Biochemist: The target is legumaturain from Operophtera brumata, possibly just one domain of it: MATVHLYYESMCPSCRHFDSKVFKQTVLELGPYLDIHLVPYGNAKTIDNGFGGYEFVSQHGPEETYGNKLHACAIDVLQNITAAVVYNACLMDLSQAGRGSDDAAADMCGRSMNVNSDSIKQCAKSARGSQLLKYYDDESKKASFKTVPTVLINGAPARHDHFKEDVCTALGMPFY

The starting minibinder is: QQQLSSAEERRAKIRVAAALLKLLQKRRAKGIGGNDPEDRHLRQMLQSRLQSLEDENEDADEDDADENSQVAKLRRALQ

A model of the two together, with the target as the first chain:
Amino acid sequence: MATVHLYYESMCPSCRHFDSKVFKQTVLELGPYLDIHLVPYGNAKTIDNGFGGYEFVSQHGPEETYGNKLHACAIDVLQNITAAVVYNACLMDLSQAGRGSDDAAADMCGRSMNVNSDSIKQCAKSARGSQLLKYYDDESKKASFKTVPTVLINGAPARHDHFKEDVCTALGMPFY
Amino acid sequence: QQQLSSAEERRAKIRVAAALLKLLQKRRAKGIGGNDPEDRHLRQMLQSRLQSLEDENEDADEDDADENSQVAKLRRALQ
Repeated sequence: MATVHLYYESMCPSCRHFDSKVFKQTVLELGPYLDIHLVPYGNAKTIDNGFGGYEFVSQHGPEETYGNKLHACAIDVLQNITAAVVYNACLMDLSQAGRGSDDAAADMCGRSMNVNSDSIKQCAKSARGSQLLKYYDDESKKASFKTVPTVLINGAPARHDHFKEDVCTALGMPFY
Repeated sequence: QQQLSSAEERRAKIRVAAALLKLLQKRRAKGIGGNDPEDRHLRQMLQSRLQSLEDENEDADEDDADENSQVAKLRRALQ
């Protein structure tokens, strides 16, 4: 069993490519051997309003904040990390407006996976979505990454272009 | 799900606006200018918060005078 942390933000082009192409495929093949932790936040900033609420400044604007909330809420609502990886990879793979961080994307990916996206969107629009992003702010600060995507295998940085190989090495498995 | 009084809600908005201004000023001190997309997003957030606060101002304002002065200072610093 290897522990994998993926730190990312929803509208970074490199994150969209890595999450939807490389990370998803490795999880579909090797997921049973992985303890997976998605951390959708990236290089955002959290502002405490002094009264128990939070606001966020994301590198790609308010659309990215909503996209990060959709990712966080998929993890929370689906209660299955492999399903969350696949759903979130769908959001990251959508390239029609170049975004994948809106209600239309959430609904399309819900239809693609035969899941009801209404609960995910409701969570993302509620105080729950804000509390989840605050939690991911805290988790991101523990890792001390500077760039996204950052993927760690057992706490050590892994290569994006050779991620499956690095996973296989950590598992003691051959890579073909 | 918390419910804030109108006074607490206004103080929360002022706190957020002040924090946004500090972030913008810090970026400008590093030479990050108005064409940067993140800088534009920060300005838009701050402008929205200030407009909301200014719309809440009343002519009868003795109890809120310090807060209204703070809002005006934040507006001037943005410009």

How does it sit?

Structural biologist: It uses two helices. Binder Leu4 and first-helix Glu8, Arg11 and Ala12 gather around target Phe51. Further along, binder Arg15 hydrogen-bonds to the backbone of target Asp48, while Val16, Ala19 and Leu20 cover target Ile47. The second helix lies against the target from Val57 to Pro62, and its Arg49 forms a salt bridge with target Glu55. All the structures and binding effects here are computed, not measured.

Biochemist: The reference is the best design so far, initially this one. The first step mutates the binder with Ala12→Glu, His41→Arg and Leu42→Gly. Ala12 touches target Asn49 and Phe51, His41 target Gly61 and Pro62, and Leu42 target Val57. Is the variant a stronger binder or a weaker one?

Structural biologist: A far weaker one, by prediction, with no reliable pose. Glutamate may crowd alanine's spot, and glycine removes a hydrophobic contact and tends to destabilize helices, but the three effects can't be separated.

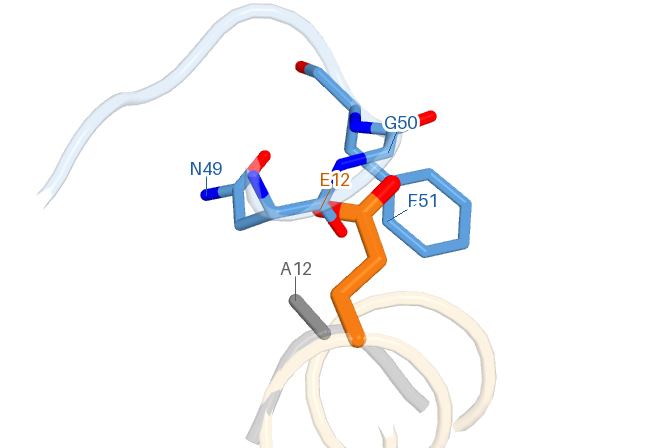
Ala12→Glu near target Asn49, Gly50 and Phe51, laid onto the reference pose, with the old side chain gray, the new one orange and target residues blue. Each close-up shows one of several predicted models, with close polar atoms joined by dashes; the text follows the consensus of the predictions, so the two can differ.

Biochemist: Next is Asp59→Glu, in a binder loop with no steady target contact. Does it raise binding?

Structural biologist: It doesn't; predicted binding is about flat. Glutamate keeps the charge and makes no lasting contact either. We keep Asp59.

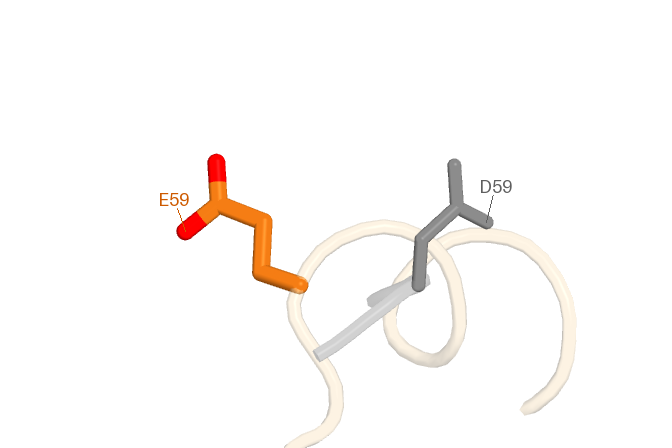
Asp59→Glu, with the old binder laid onto the new pose and no target residue close enough to draw.

Biochemist: Arg15→His replaces a residue that touches target Asn49 and Gly50 besides bonding to Asp48. How does this variant bind?

Structural biologist: More weakly than the reference, the prediction says. Histidine keeps the hydrogen bond and the Asn49 contact but loses Gly50. Arginine's longer reach along this target loop probably helps.

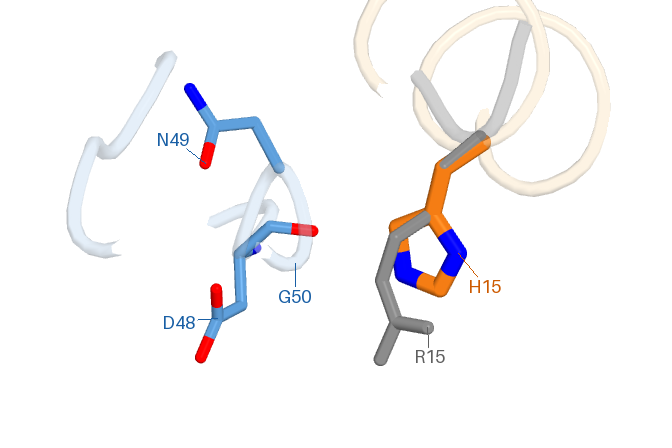
Arg15→His beside target Asp48, Asn49 and Gly50.

Biochemist: Now Glu8→Tyr, Ala19→Trp and Leu20→Trp. Glu8 rests on target Phe51, the other two on target Ile47. Does the grip weaken or strengthen?

Structural biologist: It is predicted to weaken greatly, and no dependable pose emerges. Two adjacent tryptophans may be too bulky over Ile47, though the tyrosine could also contribute.

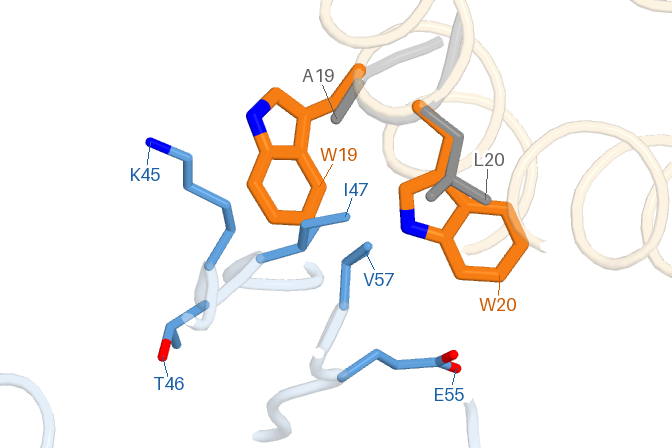
Ala19→Trp and Leu20→Trp, laid onto the reference pose, near target Lys45, Ile47, Glu55 and Val57.

Biochemist: Take Arg15→Asn, Val16→Gln and Leu20→Met. Arg15 lies along the target from Asp48 to Gly50, Val16 meets target Ile47, Asn49 and Glu55, and Leu20 meets Ile47. Which way do they push binding?

Structural biologist: Sharply downward in the prediction, leaving the placement uncertain. Shortening Arg15 and putting a polar amide against Ile47 are plausible costs, but neither is isolated.

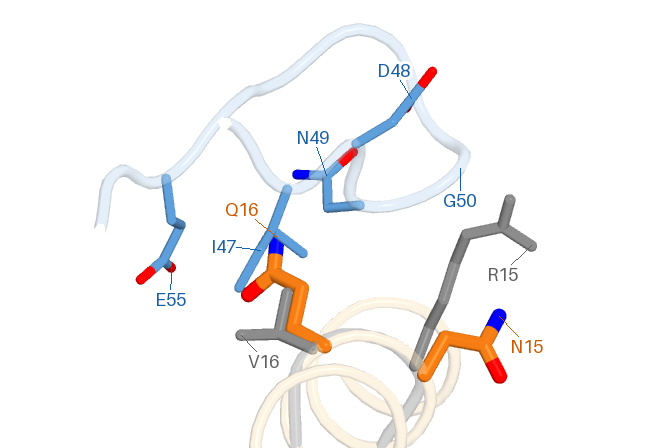
Val16→Gln and Arg15→Asn, laid onto the reference pose, near target Ile47, Asp48, Asn49, Gly50 and Glu55.

Biochemist: Then come Leu4→Met, Ala19→Leu and Glu38→Asp, at positions touching target Phe51, Ile47 and Gln59, respectively. Is this a better binder?

Structural biologist: No, it is predicted to be much poorer, without a trustworthy pose. Leucine may need more room than position 19 offers, and aspartate has less reach than glutamate. Any of the three could be responsible.

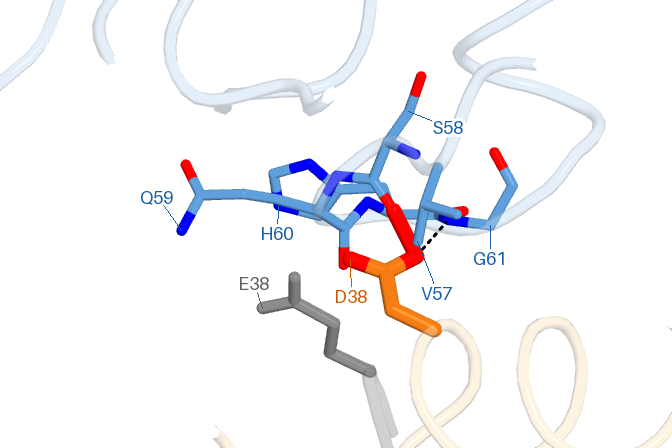
Glu38→Asp beside the target stretch from Val57 to Gly61.

Biochemist: The next step combines Arg15→His, Leu23→Tyr and His41→Gln. Arg15 holds the target's Asp48 loop, Leu23 grazes target Ile47 and Val57, and His41 sits on target Gly61 and Pro62. Stronger or weaker?

Structural biologist: Much weaker, as modelled, with no settled pose. Arg15→His alone is unfavorable but keeps a pose, so the other mutations, singly or together, probably add to the damage.

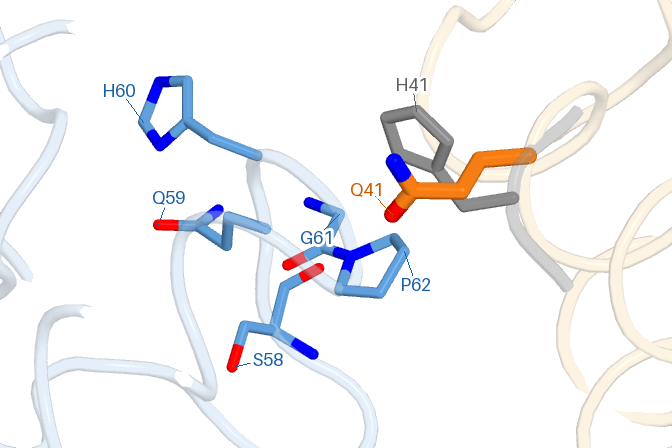
His41→Gln beside the target stretch from Ser58 to Pro62.

Biochemist: Glu9→Met changes a first-helix residue with no lasting target contact. Does that raise binding?

Structural biologist: No, computed binding is essentially level. Methionine finds no steady partner either, so its hydrophobic side chain apparently adds little. The reference stays.

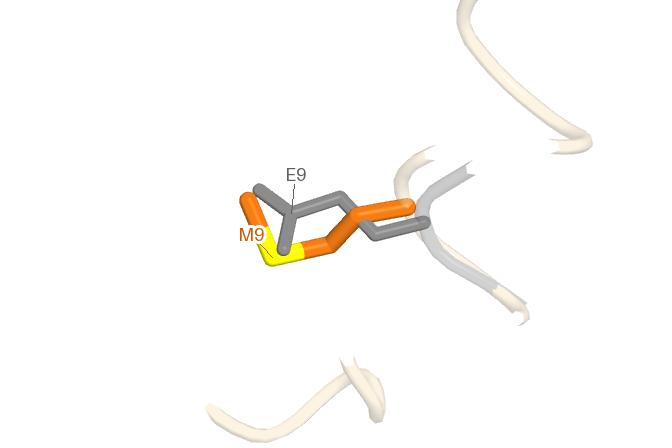
Glu9→Met, with no target residue close enough to draw.

Biochemist: Now Glu9→Met comes with Glu8→Gln and Leu53→Val. Of the old residues, only Glu8 steadily touches the target, at Phe51. How does this compare with the reference?

Structural biologist: It is predicted to bind far more tightly and becomes the reference, with all three mutations carried forward. Gln8 still rests on Phe51, while Met9 and Val53 make no steady contacts. The gains appear elsewhere: binder Pro37 meets target His60, and binder Glu38 forms a salt bridge with target Lys45 and a backbone-to-backbone hydrogen bond with target Gln59.

The second helix may be seated better, but the mutated residues' own contacts don't explain why. Since Glu9→Met alone is neutral, the gain probably needs at least one of the others.

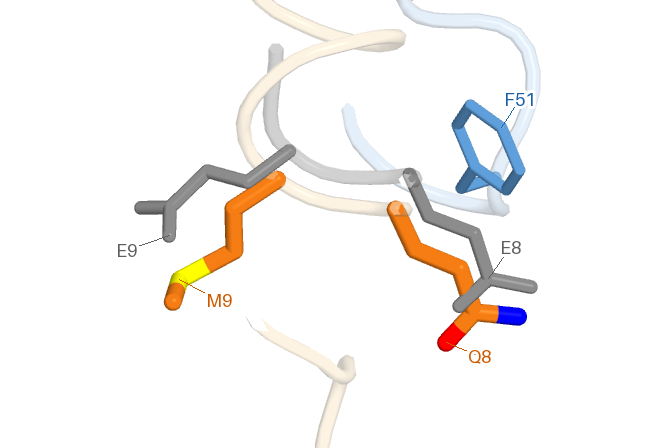
Glu8→Gln and Glu9→Met, shown with target Phe51.

Biochemist: Leu42→Ile alters a residue lying against target Val57. What happens to the grip?

Structural biologist: It strengthens in the prediction, and this variant becomes the reference. Isoleucine touches the same valine. It is just as large and hydrophobic but branches nearer the backbone, which may give a closer fit.

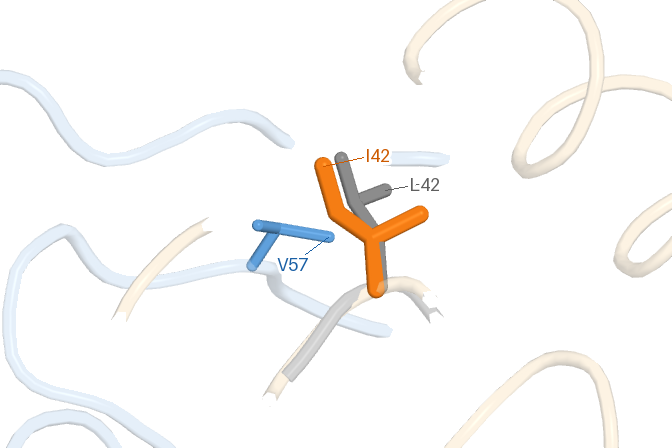
Leu42→Ile against target Val57.

Biochemist: One helical turn along is Met45→Ile. Methionine presses on target Phe56 and Val57. Which way does binding move?

Structural biologist: Hardly at all, by prediction, so Met45 stays. Isoleucine only brushes target Glu55, Phe56 and Val57, suggesting that close packing here is not critical.

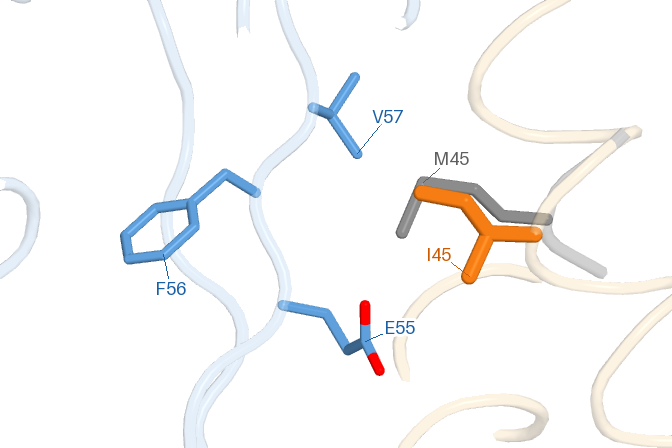
Met45→Ile near target Glu55, Phe56 and Val57.

Biochemist: Consider Val16→Thr, His41→Gln and Ser48→Arg. Val16 contacts target Ile47, Asn49 and Glu55. In the current reference, His41 touches target Val57, Ser58, Gly61 and Pro62 and hydrogen-bonds to the Ser58 backbone. Binder Ser48 has no steady contact. Is the variant a better binder?

Structural biologist: No, a far poorer one is predicted. Thr16 only grazes valine's partners, and Arg48 finds no steady one. Gln41 keeps the hydrogen bond but packs less against Ser58. Binder Pro37 also loses target His60, and Glu38 loses both its packing and its backbone bond with target Gln59. Both helices seem to loosen, though no single mutation can be blamed.

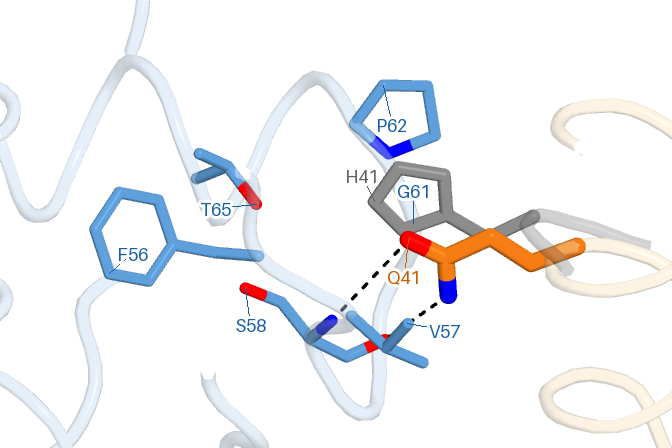
His41→Gln among target Phe56, Val57, Ser58, Gly61, Pro62 and Thr65.

Biochemist: Next are Arg15→Lys, Ala19→Leu and Glu38→Asp. Arg15 still holds the target's Asp48 loop, and Ala19 now just skims target Ile47. Glu38 pairs with target Lys45, touches Val57 and Gln59, and bonds to the Gln59 backbone. Stronger or weaker?

Structural biologist: Far weaker by prediction, with no credible pose. Lysine and aspartate preserve charge but change shape and reach, which may matter here. However, Ala19→Leu accompanies Glu38→Asp in both steps that include it, so crowding at position 19 is just as plausible.

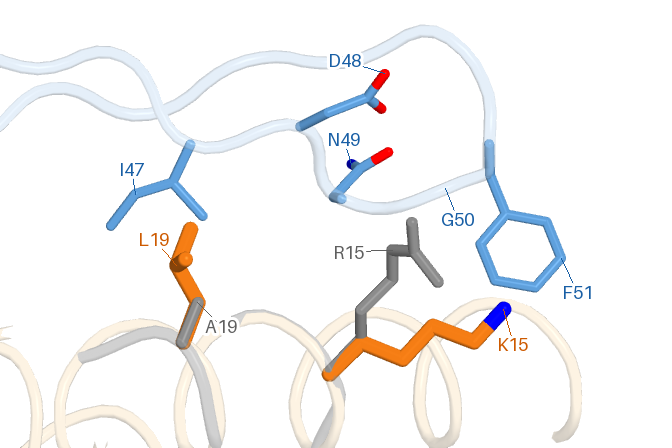
Arg15→Lys and Ala19→Leu, laid onto the reference pose, beside the target stretch from Ile47 to Phe51.

Biochemist: Val16→Thr and His41→Gln return, with Asn35→Asp. Val16 sits by target Ile47, Asn49 and Glu55, His41 spans target Val57 to Pro62, and Asn35 is a loop residue without a steady partner. Does this set raise binding?

Structural biologist: It doesn't; it lowers predicted binding, though less severely than the Ser48→Arg combination. Thr16 retains only Ile47, Asp35 gains nothing, and Gln41 again keeps its hydrogen bond with less packing on Ser58. The same Pro37 and Glu38 contacts vanish. That repetition points to the shared mutations: threonine's hydroxyl may suit this spot less than valine's methyl, or glutamine may fill space less well than histidine's ring.

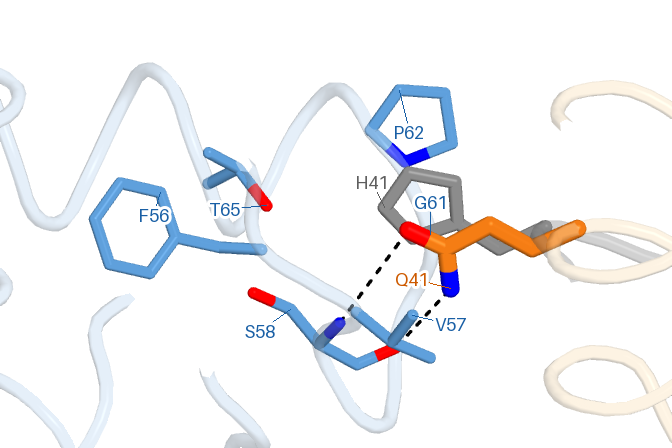
His41→Gln with target Phe56, Val57, Ser58, Gly61, Pro62 and Thr65.

Biochemist: Now Gln1→Lys, Val16→Lys and Pro37→Ser. Gln1 has no steady contact, Val16 nestles against target Ile47, Asn49 and Glu55, and Pro37 touches target His60. How does this one bind?

Structural biologist: Much more weakly than the reference, the prediction says, and its pose is unresolved. A long, charged lysine may not fit valine's place, even with Glu55 nearby. Losing the rigid proline could also unsettle the start of the second helix.

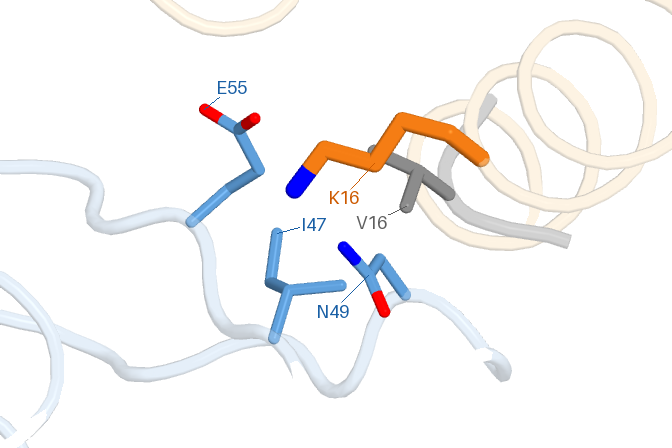
Val16→Lys near target Ile47, Asn49 and Glu55.

Biochemist: Ala19→Ser changes a residue in light contact with target Ile47. Does the grip weaken or strengthen?

Structural biologist: Neither; the predicted grip is essentially unchanged, and Ala19 stays. Serine sits against Ile47, while binder Arg15 loses its hydrogen bond to target Asp48. These changes may offset each other, or that bond may matter little. Serine is probably small enough to fit.

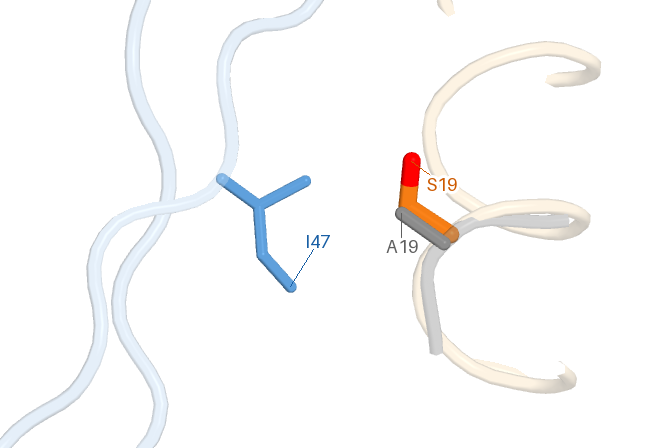
Ala19→Ser beside target Ile47.

Biochemist: Which design is best overall?

Structural biologist: The one carrying Glu8→Gln, Glu9→Met, Leu42→Ile and Leu53→Val. Its interface is confidently modelled, and it is predicted to bind far better than the start: QQQLSSAQMRRAKIRVAAALLKLLQKRRAKGIGGNDPEDRHIRQMLQSRLQSVEDENEDADEDDADENSQVAKLRRALQ

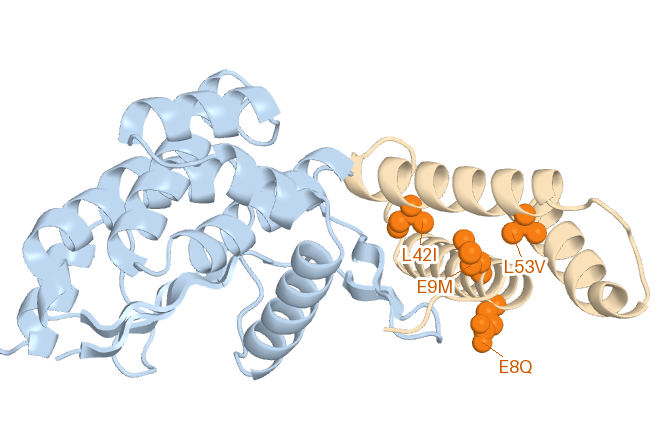
The final complex, with the target pale blue, the binder pale orange and side chains that differ from the start as orange spheres.

Biochemist: So what does this target want from a binder?

Structural biologist: The predictions favor two helices covering its Ile47 to Phe51 and Glu55 to Pro62 stretches. On the first, they favor a long arginine at 15 and nonpolar Val16 and Leu20 over target Ile47, with a small residue at 19. Binder Leu4, Gln8, Arg11 and Ala12 surround target Phe51, and Leu23 rests on target Lys45.

On the second, they favor isoleucine over leucine at 42, against target Val57, while 45 accepts methionine or isoleucine. The best design also sets Pro37 on target His60 and His41 along target Ser58 to Pro62, and pairs Glu38 and Arg49 with target Lys45 and Glu55.

The predictions disfavor histidine at 15. They also argue against bulk at 19 and 20, polar or charged residues at 16, shortening Glu38 and replacing His41, although those warnings rest only on combined mutations.